Side-chain swaps in a minibinder against a BrnT family toxin

The target is a bacterial BrnT family toxin: MKIAGFDWDAGNWPKCAKHGVSKNEIEHALLHDPLIAPDPAHSGHEDRYIVIGRNRQGRPMFIGVTFRVVDGQRLIRPITARYMHAKEVKRYETQRSQTENR

The starting binder is: SVSSLSEEEKNTIKMGFPVLKINKDGSYTIFYFDKGEIIEVTIDSIEDLSILPKNTQELMEIRIQLHNEYREKYLNQ

The two are predicted to dock like this:
């Protein structure tokens, strides 16, 4: 089964976007080297996934997605999208810094 | 190799996000976390993903399909 694009309608746009995140930023982040993990805490009737990606300017983004099937093709459907908070980014760096100081 | 990963990449893999690198010859190198270690595997085709743990296989199928959509939509290749 092939991913063939994005699923946008009044049910998810603009309400999936937080704090001025644009549709173009979401699409860029999903297509340019995304990192993907399952989101079982939010998976119910549909499986959900967490995507970490970057917009064109390199700003890290956290995007919740699901998939829909239309005419034998999967469309990726953004459910929530936001810039990552500074504490989320620092979490990786903070653990690394503590290890190096030992 | 694992030593060539950035510290951000290593931390991300340890948090449960596998990393995909697409090699010049079209093969795929996948880094994932299993049993307390970062594991590196190189495969020649998408059908070889079946050698990976089930959750990692699923995520890499999605990841490769998104890469292919990028190529079809923006690179016409």
């Amino acid at each position: 089964m092939k991913i063939a694009g994005f699923d946008w309608d009044a049910g998810n746009w603009p309400k999936c976007a937080k704090h001025g995140v644009s549709k173009n930023e979401i699409e860029h982040a999903l297509l340019h080297d995304p990192l993907i993990a399952p989101d079982p805490a939010h998976s119910g009737h549909e499986d959900r996934y967490i995507v970490i990606g970057r917009n064109r300017q390199g700003r890290p983004m956290f995007i919740g997605v699901t998939f829909r099937v239309v005419d034998g093709q999967r469309l990726i459907r953004p459910i929530t999208a936001r810039y990552m908070h500074a504490k989320e980014v620092k979490r990786y760096e903070t653990q690394r810094s503590q290890t190096e100081n030992r | 190799s694992v030593s060539s990963l950035s510290e951000e990449e290593k931390n991300t893999i340890k948090m449960g996000f596998p990393v995909l690198k697409i090699n010049k010859d079209g093969s795929y190198t996948i880094f994932y976390f299993d049993k307390g270690e970062i594991i590196e595997v190189t495969i020649d085709s998408i059908e070889d993903l079946s050698i990976l743990p089930k959750n990692t296989q699923e995520l890499m199928e999605i990841r490769i399909q998104l890469h292919n959509e990028y190529r079809e939509k923006y690179l016409n290749q």

All structures and changes in binding described here are predicted, not measured.

The first mutant has methionine in place of Phe17 and glutamate in place of Gln65, and the prediction is a large setback. In the starting binder, Phe17 reaches from a loop to the target's Leu35, Ile36, Ala37, Ile50 and Ile52. Gln65, in helix 3, touches target Ile3 and hydrogen-bonds to the backbone of target Met1. The mutant cannot be placed reliably on the target, and either swap could be responsible. The starting design remains the running best.

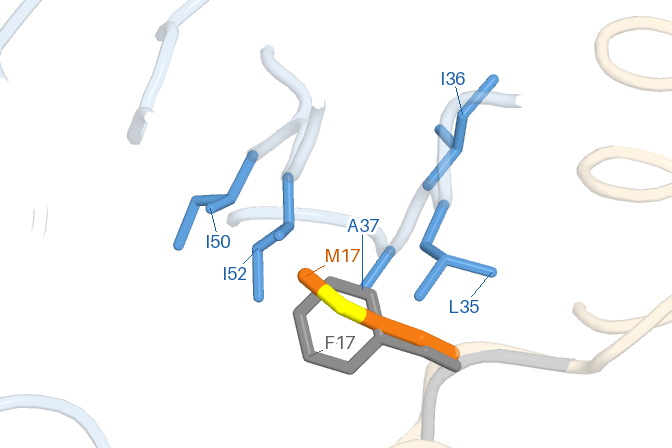
Methionine (orange) in place of Phe17 (gray), with target Leu35, Ile36, Ala37, Ile50 and Ile52 in blue. Here and below, any dashes link polar atoms that lie close in one sampled model; the description keeps to bonds found in a majority of the models.

Alanine in place of Thr12 renders the modelled binder stickier toward the target. Threonine, in helix 1, rests against target Leu35, whereas alanine only grazes it. The contacts do not explain the gain, though alanine's greater preference for helices may contribute. This mutant becomes the running best.

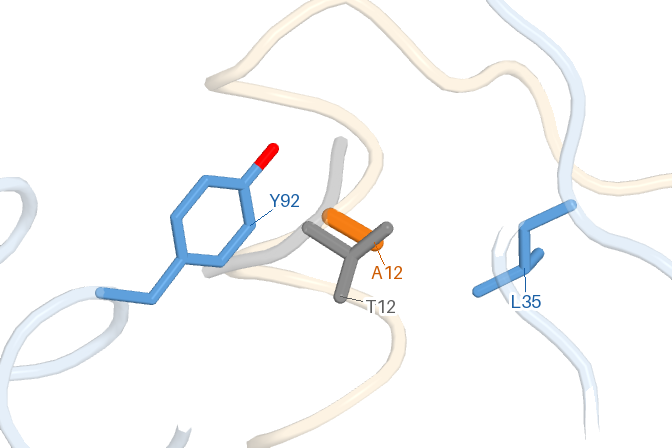
Alanine in place of Thr12, with target Leu35 and Tyr92.

With arginine in place of Gln65 and phenylalanine in place of Tyr74, the predicted grip on the target loosens sharply. Gln65 had met target Met1 and Ile3, while Tyr74, farther along helix 3, had lain against target Leu31 and His32. One swap adds length and positive charge, and the other removes a hydroxyl. No dependable complex emerges to separate their effects, and both are dropped.

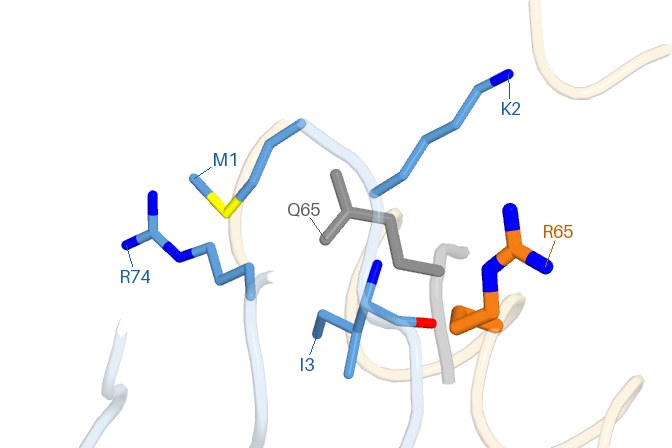
Arginine in place of Gln65, with target Met1, Lys2, Ile3 and Arg74.

What phenylalanine in place of Leu66 and tryptophan in place of Tyr74 do to predicted binding is weaken it greatly. In the running best, Leu66 sits against target Ile3, and Tyr74 against target Leu31 and His32. Both replacements are bulkier and might crowd this face of helix 3, but the mutant's position is too uncertain to tell. Neither is kept.

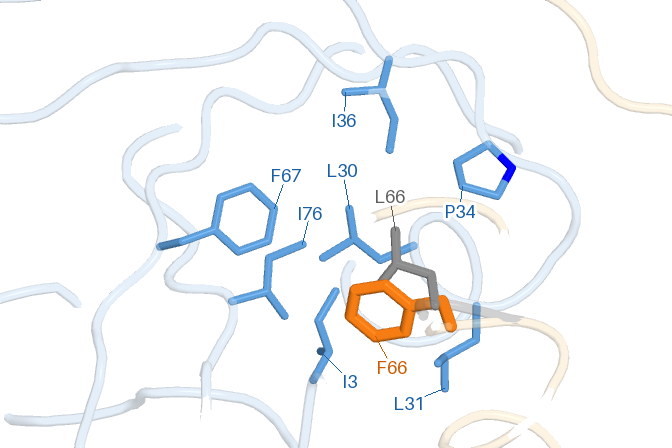
Phenylalanine in place of Leu66, with target Ile3, Leu30, Leu31, Pro34, Ile36, Phe67 and Ile76.

When you put tyrosine in place of Phe17 and glutamate in place of Leu59, computed affinity falls steeply. Leu59, in helix 3, had covered target Ile36, Ala37, Pro38 and Tyr49, next to the patch under Phe17. Both swaps bring polar groups to largely nonpolar surface, where shedding water could be costly. The model offers no trustworthy new contacts, and the running best stands.

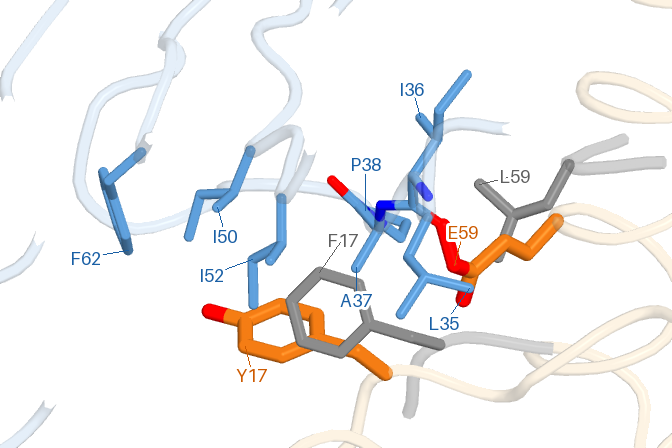
Tyrosine in place of Phe17 and glutamate in place of Leu59, with target residues including Leu35, Ile36, Ala37 and Pro38.

For phenylalanine in place of Leu66 and isoleucine in place of Tyr74, the computed result is a major setback. No clear binding arrangement replaces the old contacts with target Ile3, Leu31 and His32. Phe66 has now fared badly alongside two different swaps, which casts suspicion on its ring, but both mutants also lose Tyr74. Both original residues stay.

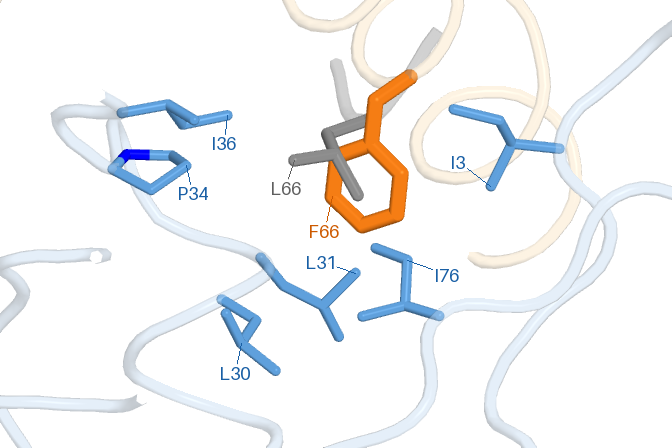
Phenylalanine in place of Leu66, with target Ile3, Leu30, Leu31, Pro34, Ile36 and Ile76.

Tryptophan in place of Gly16 is predicted to make the binder far less sticky. This loop glycine lies just within reach of target Ile36, Ala37 and Pro38, and the mutant has no well-defined placement. There may be no room for a large ring, or the loop may need glycine's backbone freedom to position Phe17. Glycine is retained.

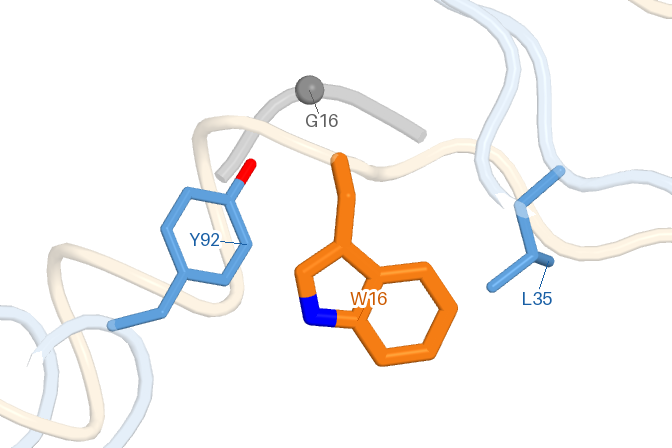
Tryptophan in place of Gly16, laid onto the earlier design's pose, with target Leu35 and Tyr92.

With glutamate in place of Asn55 and threonine in place of Glu58, the modelled grip tightens. Both lie in helix 3. Asn55 had no lasting contact, whereas Glu55 leans on target Pro38. Glu58 had touched and hydrogen-bonded to target Tyr49, but it also held a negative charge near target Asp47. Thr58 only brushes Tyr49, so relief of that repulsion may outweigh the lost bond. Binder Gln65 also gains contact with target Lys2. Neither swap can take sole credit, and both join Ala12 in the running best.

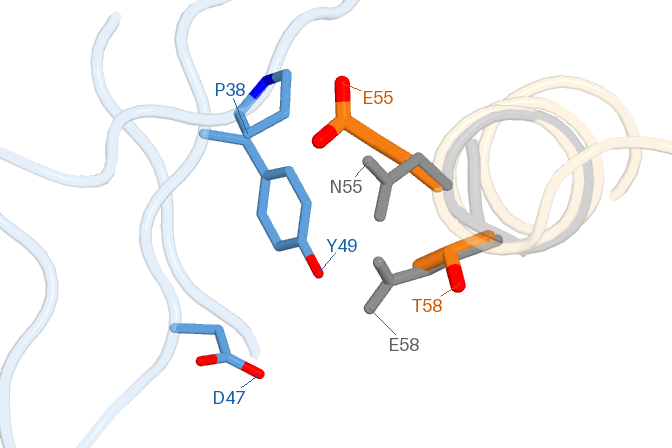
Glutamate in place of Asn55 and threonine in place of Glu58, with target Pro38, Asp47 and Tyr49.

The expected effect of isoleucine in place of Phe17 is to weaken binding severely. The phenylalanine ring spans the target's nonpolar strand residues and, in the running best, reaches target Tyr92. With isoleucine, no convincing complex forms. Because this swap comes alone, it suggests that a hydrophobic side chain is not enough and that the site favors a broad, flat ring. Phe17 stays.

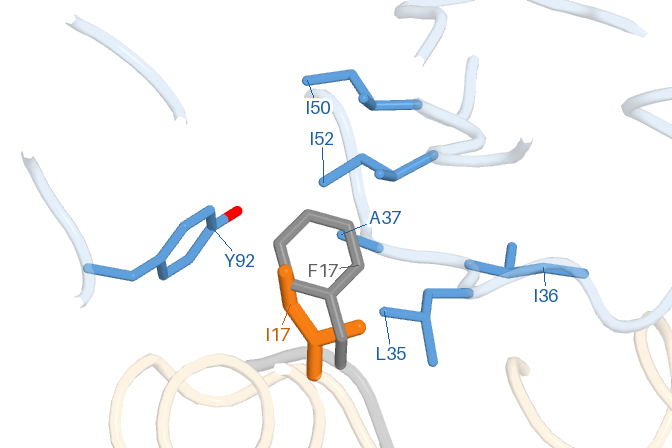
Isoleucine in place of Phe17, with target Leu35, Ile36, Ala37, Ile50, Ile52 and Tyr92.

When you put valine in place of Ile62 and glutamate in place of Arg63, predicted affinity plunges. In helix 3, Ile62 had nestled against target Ile36, Tyr49 and Phe67. Arg63 had formed a salt bridge with target Asp33 and a hydrogen bond to the backbone of target Pro34. Valine could leave a gap and glutamate could repel Asp33, but without a reliable complex neither explanation can be confirmed. Both swaps are set aside.

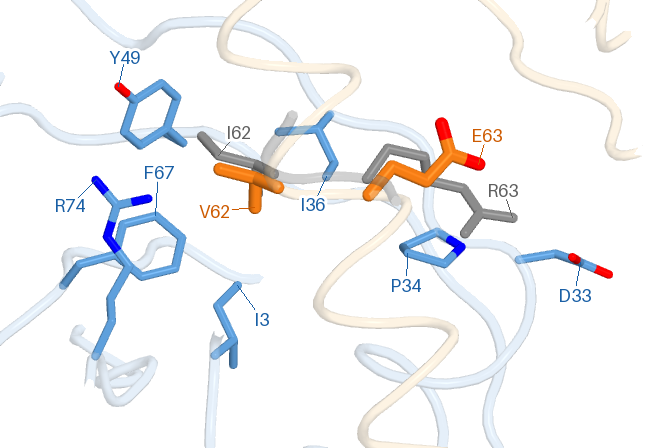
Valine in place of Ile62 and glutamate in place of Arg63, laid onto the earlier design's pose, with target residues including Asp33, Pro34, Ile36, Tyr49 and Phe67.

Tyrosine in place of Phe17 and asparagine in place of Gln65 amount to a large predicted setback. Tyr17 keeps the strand contacts but loses target Tyr92. Gln65 had touched target Lys2 and Ile3 and hydrogen-bonded to the target's Met1 backbone and Arg74, while the shorter asparagine retains only Ile3. Binder Tyr74 also parts from target His32. The damage could come from either site, and neither swap is carried forward.

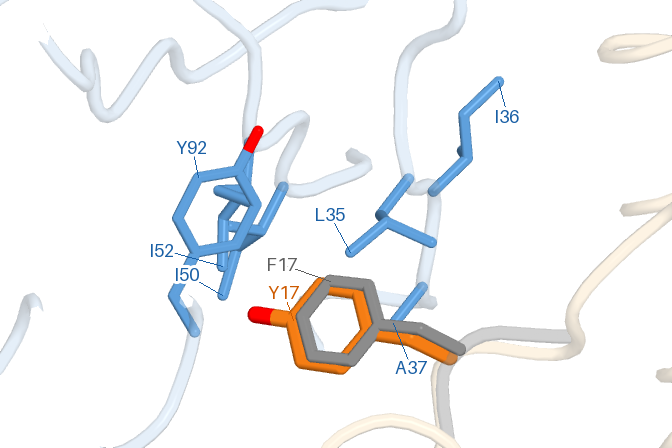
Tyrosine in place of Phe17, with target Leu35, Ile36, Ala37, Ile50, Ile52 and Tyr92.

On its own, glutamate in place of Gln65 leaves the modelled binder much less sticky. Glutamate has nearly the same shape and still touches target Lys2 and Ile3, but the hydrogen bonds to target Met1 and Arg74 disappear. Binder Met15 also loses target Arg91, and binder Tyr74 loses target His32. The site probably prefers a neutral amide, which can both donate and accept hydrogen bonds, so glutamine remains.

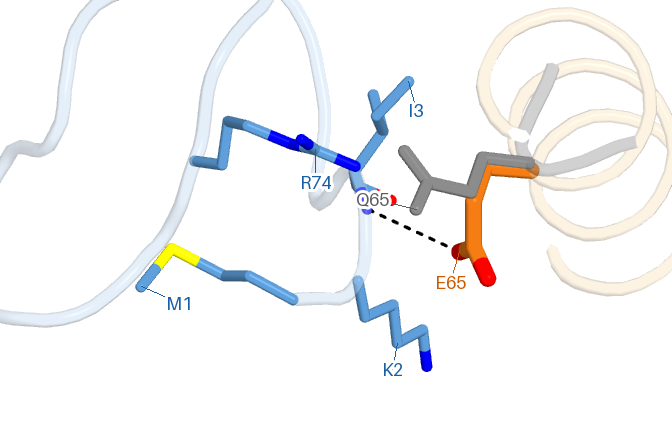
Glutamate in place of Gln65, with target Met1, Lys2, Ile3 and Arg74.

With proline in place of Glu7 and asparagine in place of Gln65, the computed grip loosens greatly. Glu7, in helix 1, had no steady partner, and proline merely skims target Arg96. Asn65 again keeps only target Ile3, while binder Met15, Phe17 and Arg63 lose target Arg91, Tyr92 and Ile36, respectively. Asparagine looks too short for this site, although proline could also disturb its helix. The running best is unchanged.

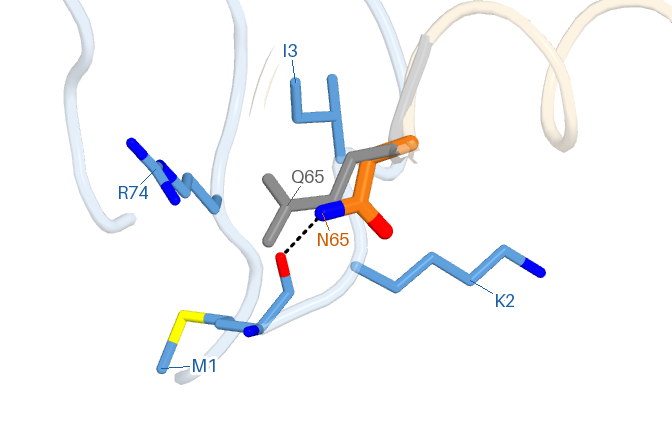
Asparagine in place of Gln65, with target Met1, Lys2, Ile3 and Arg74.

What histidine in place of Tyr70 does to predicted binding is weaken it. From helix 3, both rings contact target Leu31 and His32, and histidine adds a hydrogen bond to His32. However, binder Gln65 loses target Lys2 and binder Tyr74 loses His32. The new bond may not compensate for a smaller, more polar ring, and tyrosine is kept.

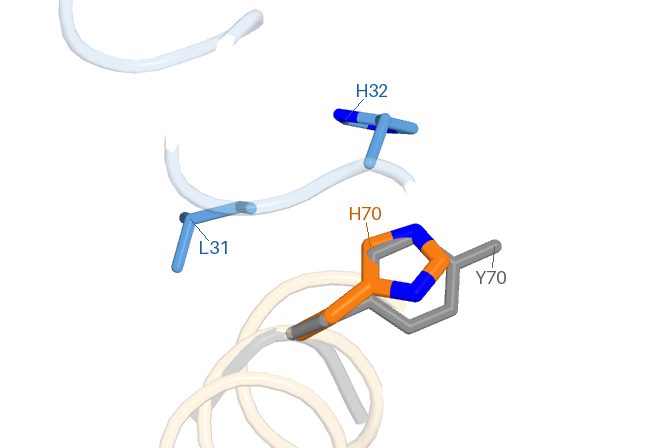
Histidine in place of Tyr70, with target Leu31 and His32.

When you put alanine in place of Leu59 and phenylalanine in place of Glu69, predicted affinity rises. Ala59 keeps only target Ile36 from leucine's former patch. Farther along helix 3, Phe69 retains glutamate's contacts with target Ala4 and Leu31 and adds Gly5, and this uncharged surface plausibly suits a nonpolar side chain. Binder Glu61 gains a salt bridge with target Arg74, while binder Gln65 gives up its bond to target Met1 and binder Tyr74 leaves target His32. The two swaps' contributions cannot be separated, and both enter the running best.

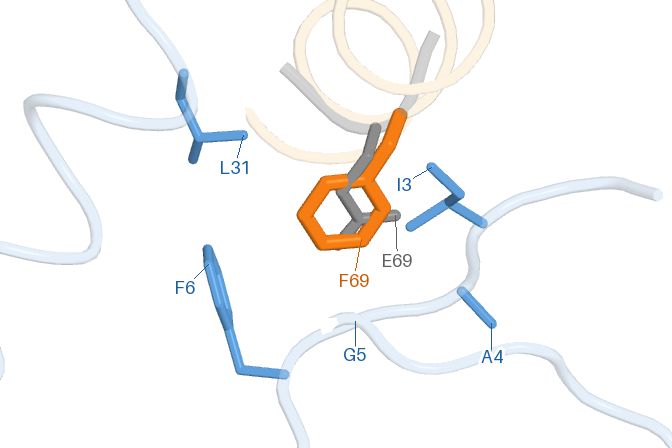
Phenylalanine in place of Glu69, with target Ile3, Ala4, Gly5, Phe6 and Leu31.

For lysine in place of Glu7 and valine in place of Phe69, the prediction is a roughly neutral change. Lys7 scarcely reaches target Gln98. Val69 keeps target Leu31 and trades Ala4 and Gly5 for Ile3. A salt bridge from binder Glu72 to target Lys2 gives way to one from binder Lys73 to target Glu27, and binder Tyr74 regains target His32. These exchanges may balance, suggesting that position 69 need not be aromatic. Neither swap is adopted.

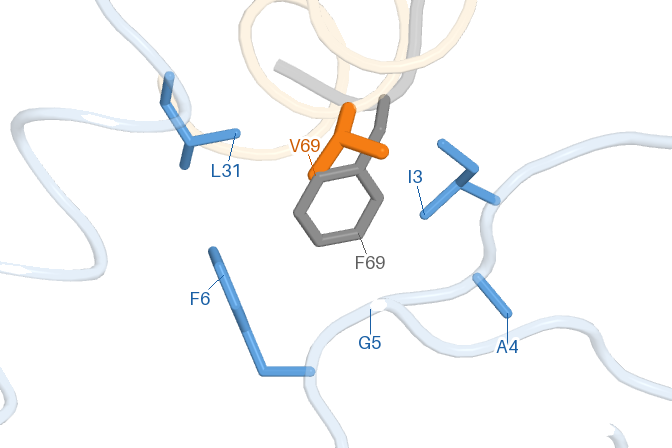
Valine in place of Phe69, with target Ile3, Ala4, Gly5, Phe6 and Leu31.

Tryptophan in place of Arg63 renders the modelled binder about as sticky as before. The salt bridge to target Asp33 is lost, but tryptophan touches and hydrogen-bonds to that residue. It also preserves the contacts with target Pro34 and Ile36, including the Pro34 backbone bond, and binder Thr58 settles against target Tyr49. Packing and hydrogen bonding can apparently stand in for the charge. The running best keeps arginine.

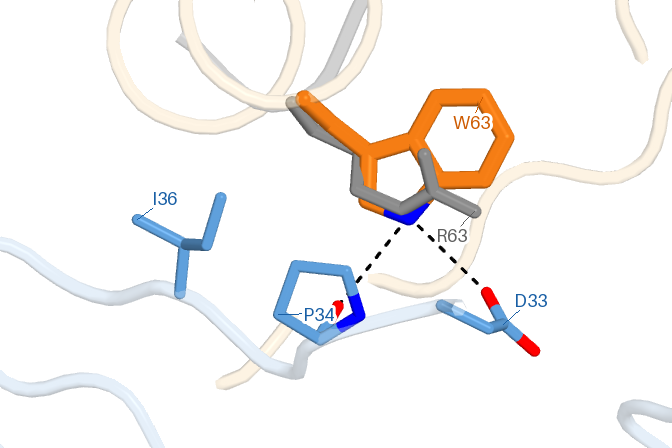
Tryptophan in place of Arg63, with target Asp33, Pro34 and Ile36.

The best design overall carries Ala12, Glu55, Thr58, Ala59 and Phe69. It is predicted to bind far better than the start, with a confidently modelled interface. Its sequence is: SVSSLSEEEKNAIKMGFPVLKINKDGSYTIFYFDKGEIIEVTIDSIEDLSILPKETQTAMEIRIQLHNFYREKYLNQ

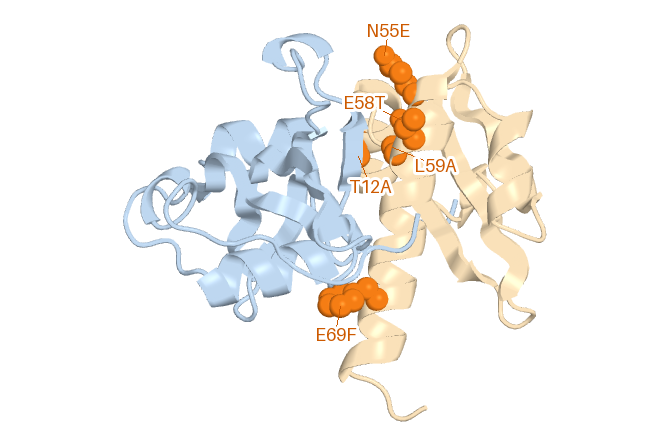
The final complex, with the target in pale blue, the binder in pale orange and the side chains that differ from the start as orange spheres.

The predictions favor a binder that covers the target's nonpolar strands with the loop residue Phe17 and lays helix 3 alongside. On that helix, Ile62, Leu66 and Tyr70 supply hydrophobic contact, although only Tyr70 is tested alone. Position 65 does best with glutamine's length and neutral amide, even though its bond to target Met1 appears dispensable. Position 63 accepts a large hydrogen-bond donor, arginine or tryptophan, facing target Asp33 and Pro34. Around these, binder Met15 rests on target Arg91 and Tyr92, and binder Glu61 and Glu72 pair with target Arg74 and Lys2.

The predictions also favor alanine at 12, Glu55 together with an uncharged Thr58, and Ala59 together with a nonpolar residue at 69. They argue against bulk at Gly16, histidine at 70, and every replacement tried for Phe17 or Gln65. On the less certain evidence of paired swaps, they also discourage negative charge at 59 or 63, a smaller side chain at 62, phenylalanine at 66 and replacing Tyr74.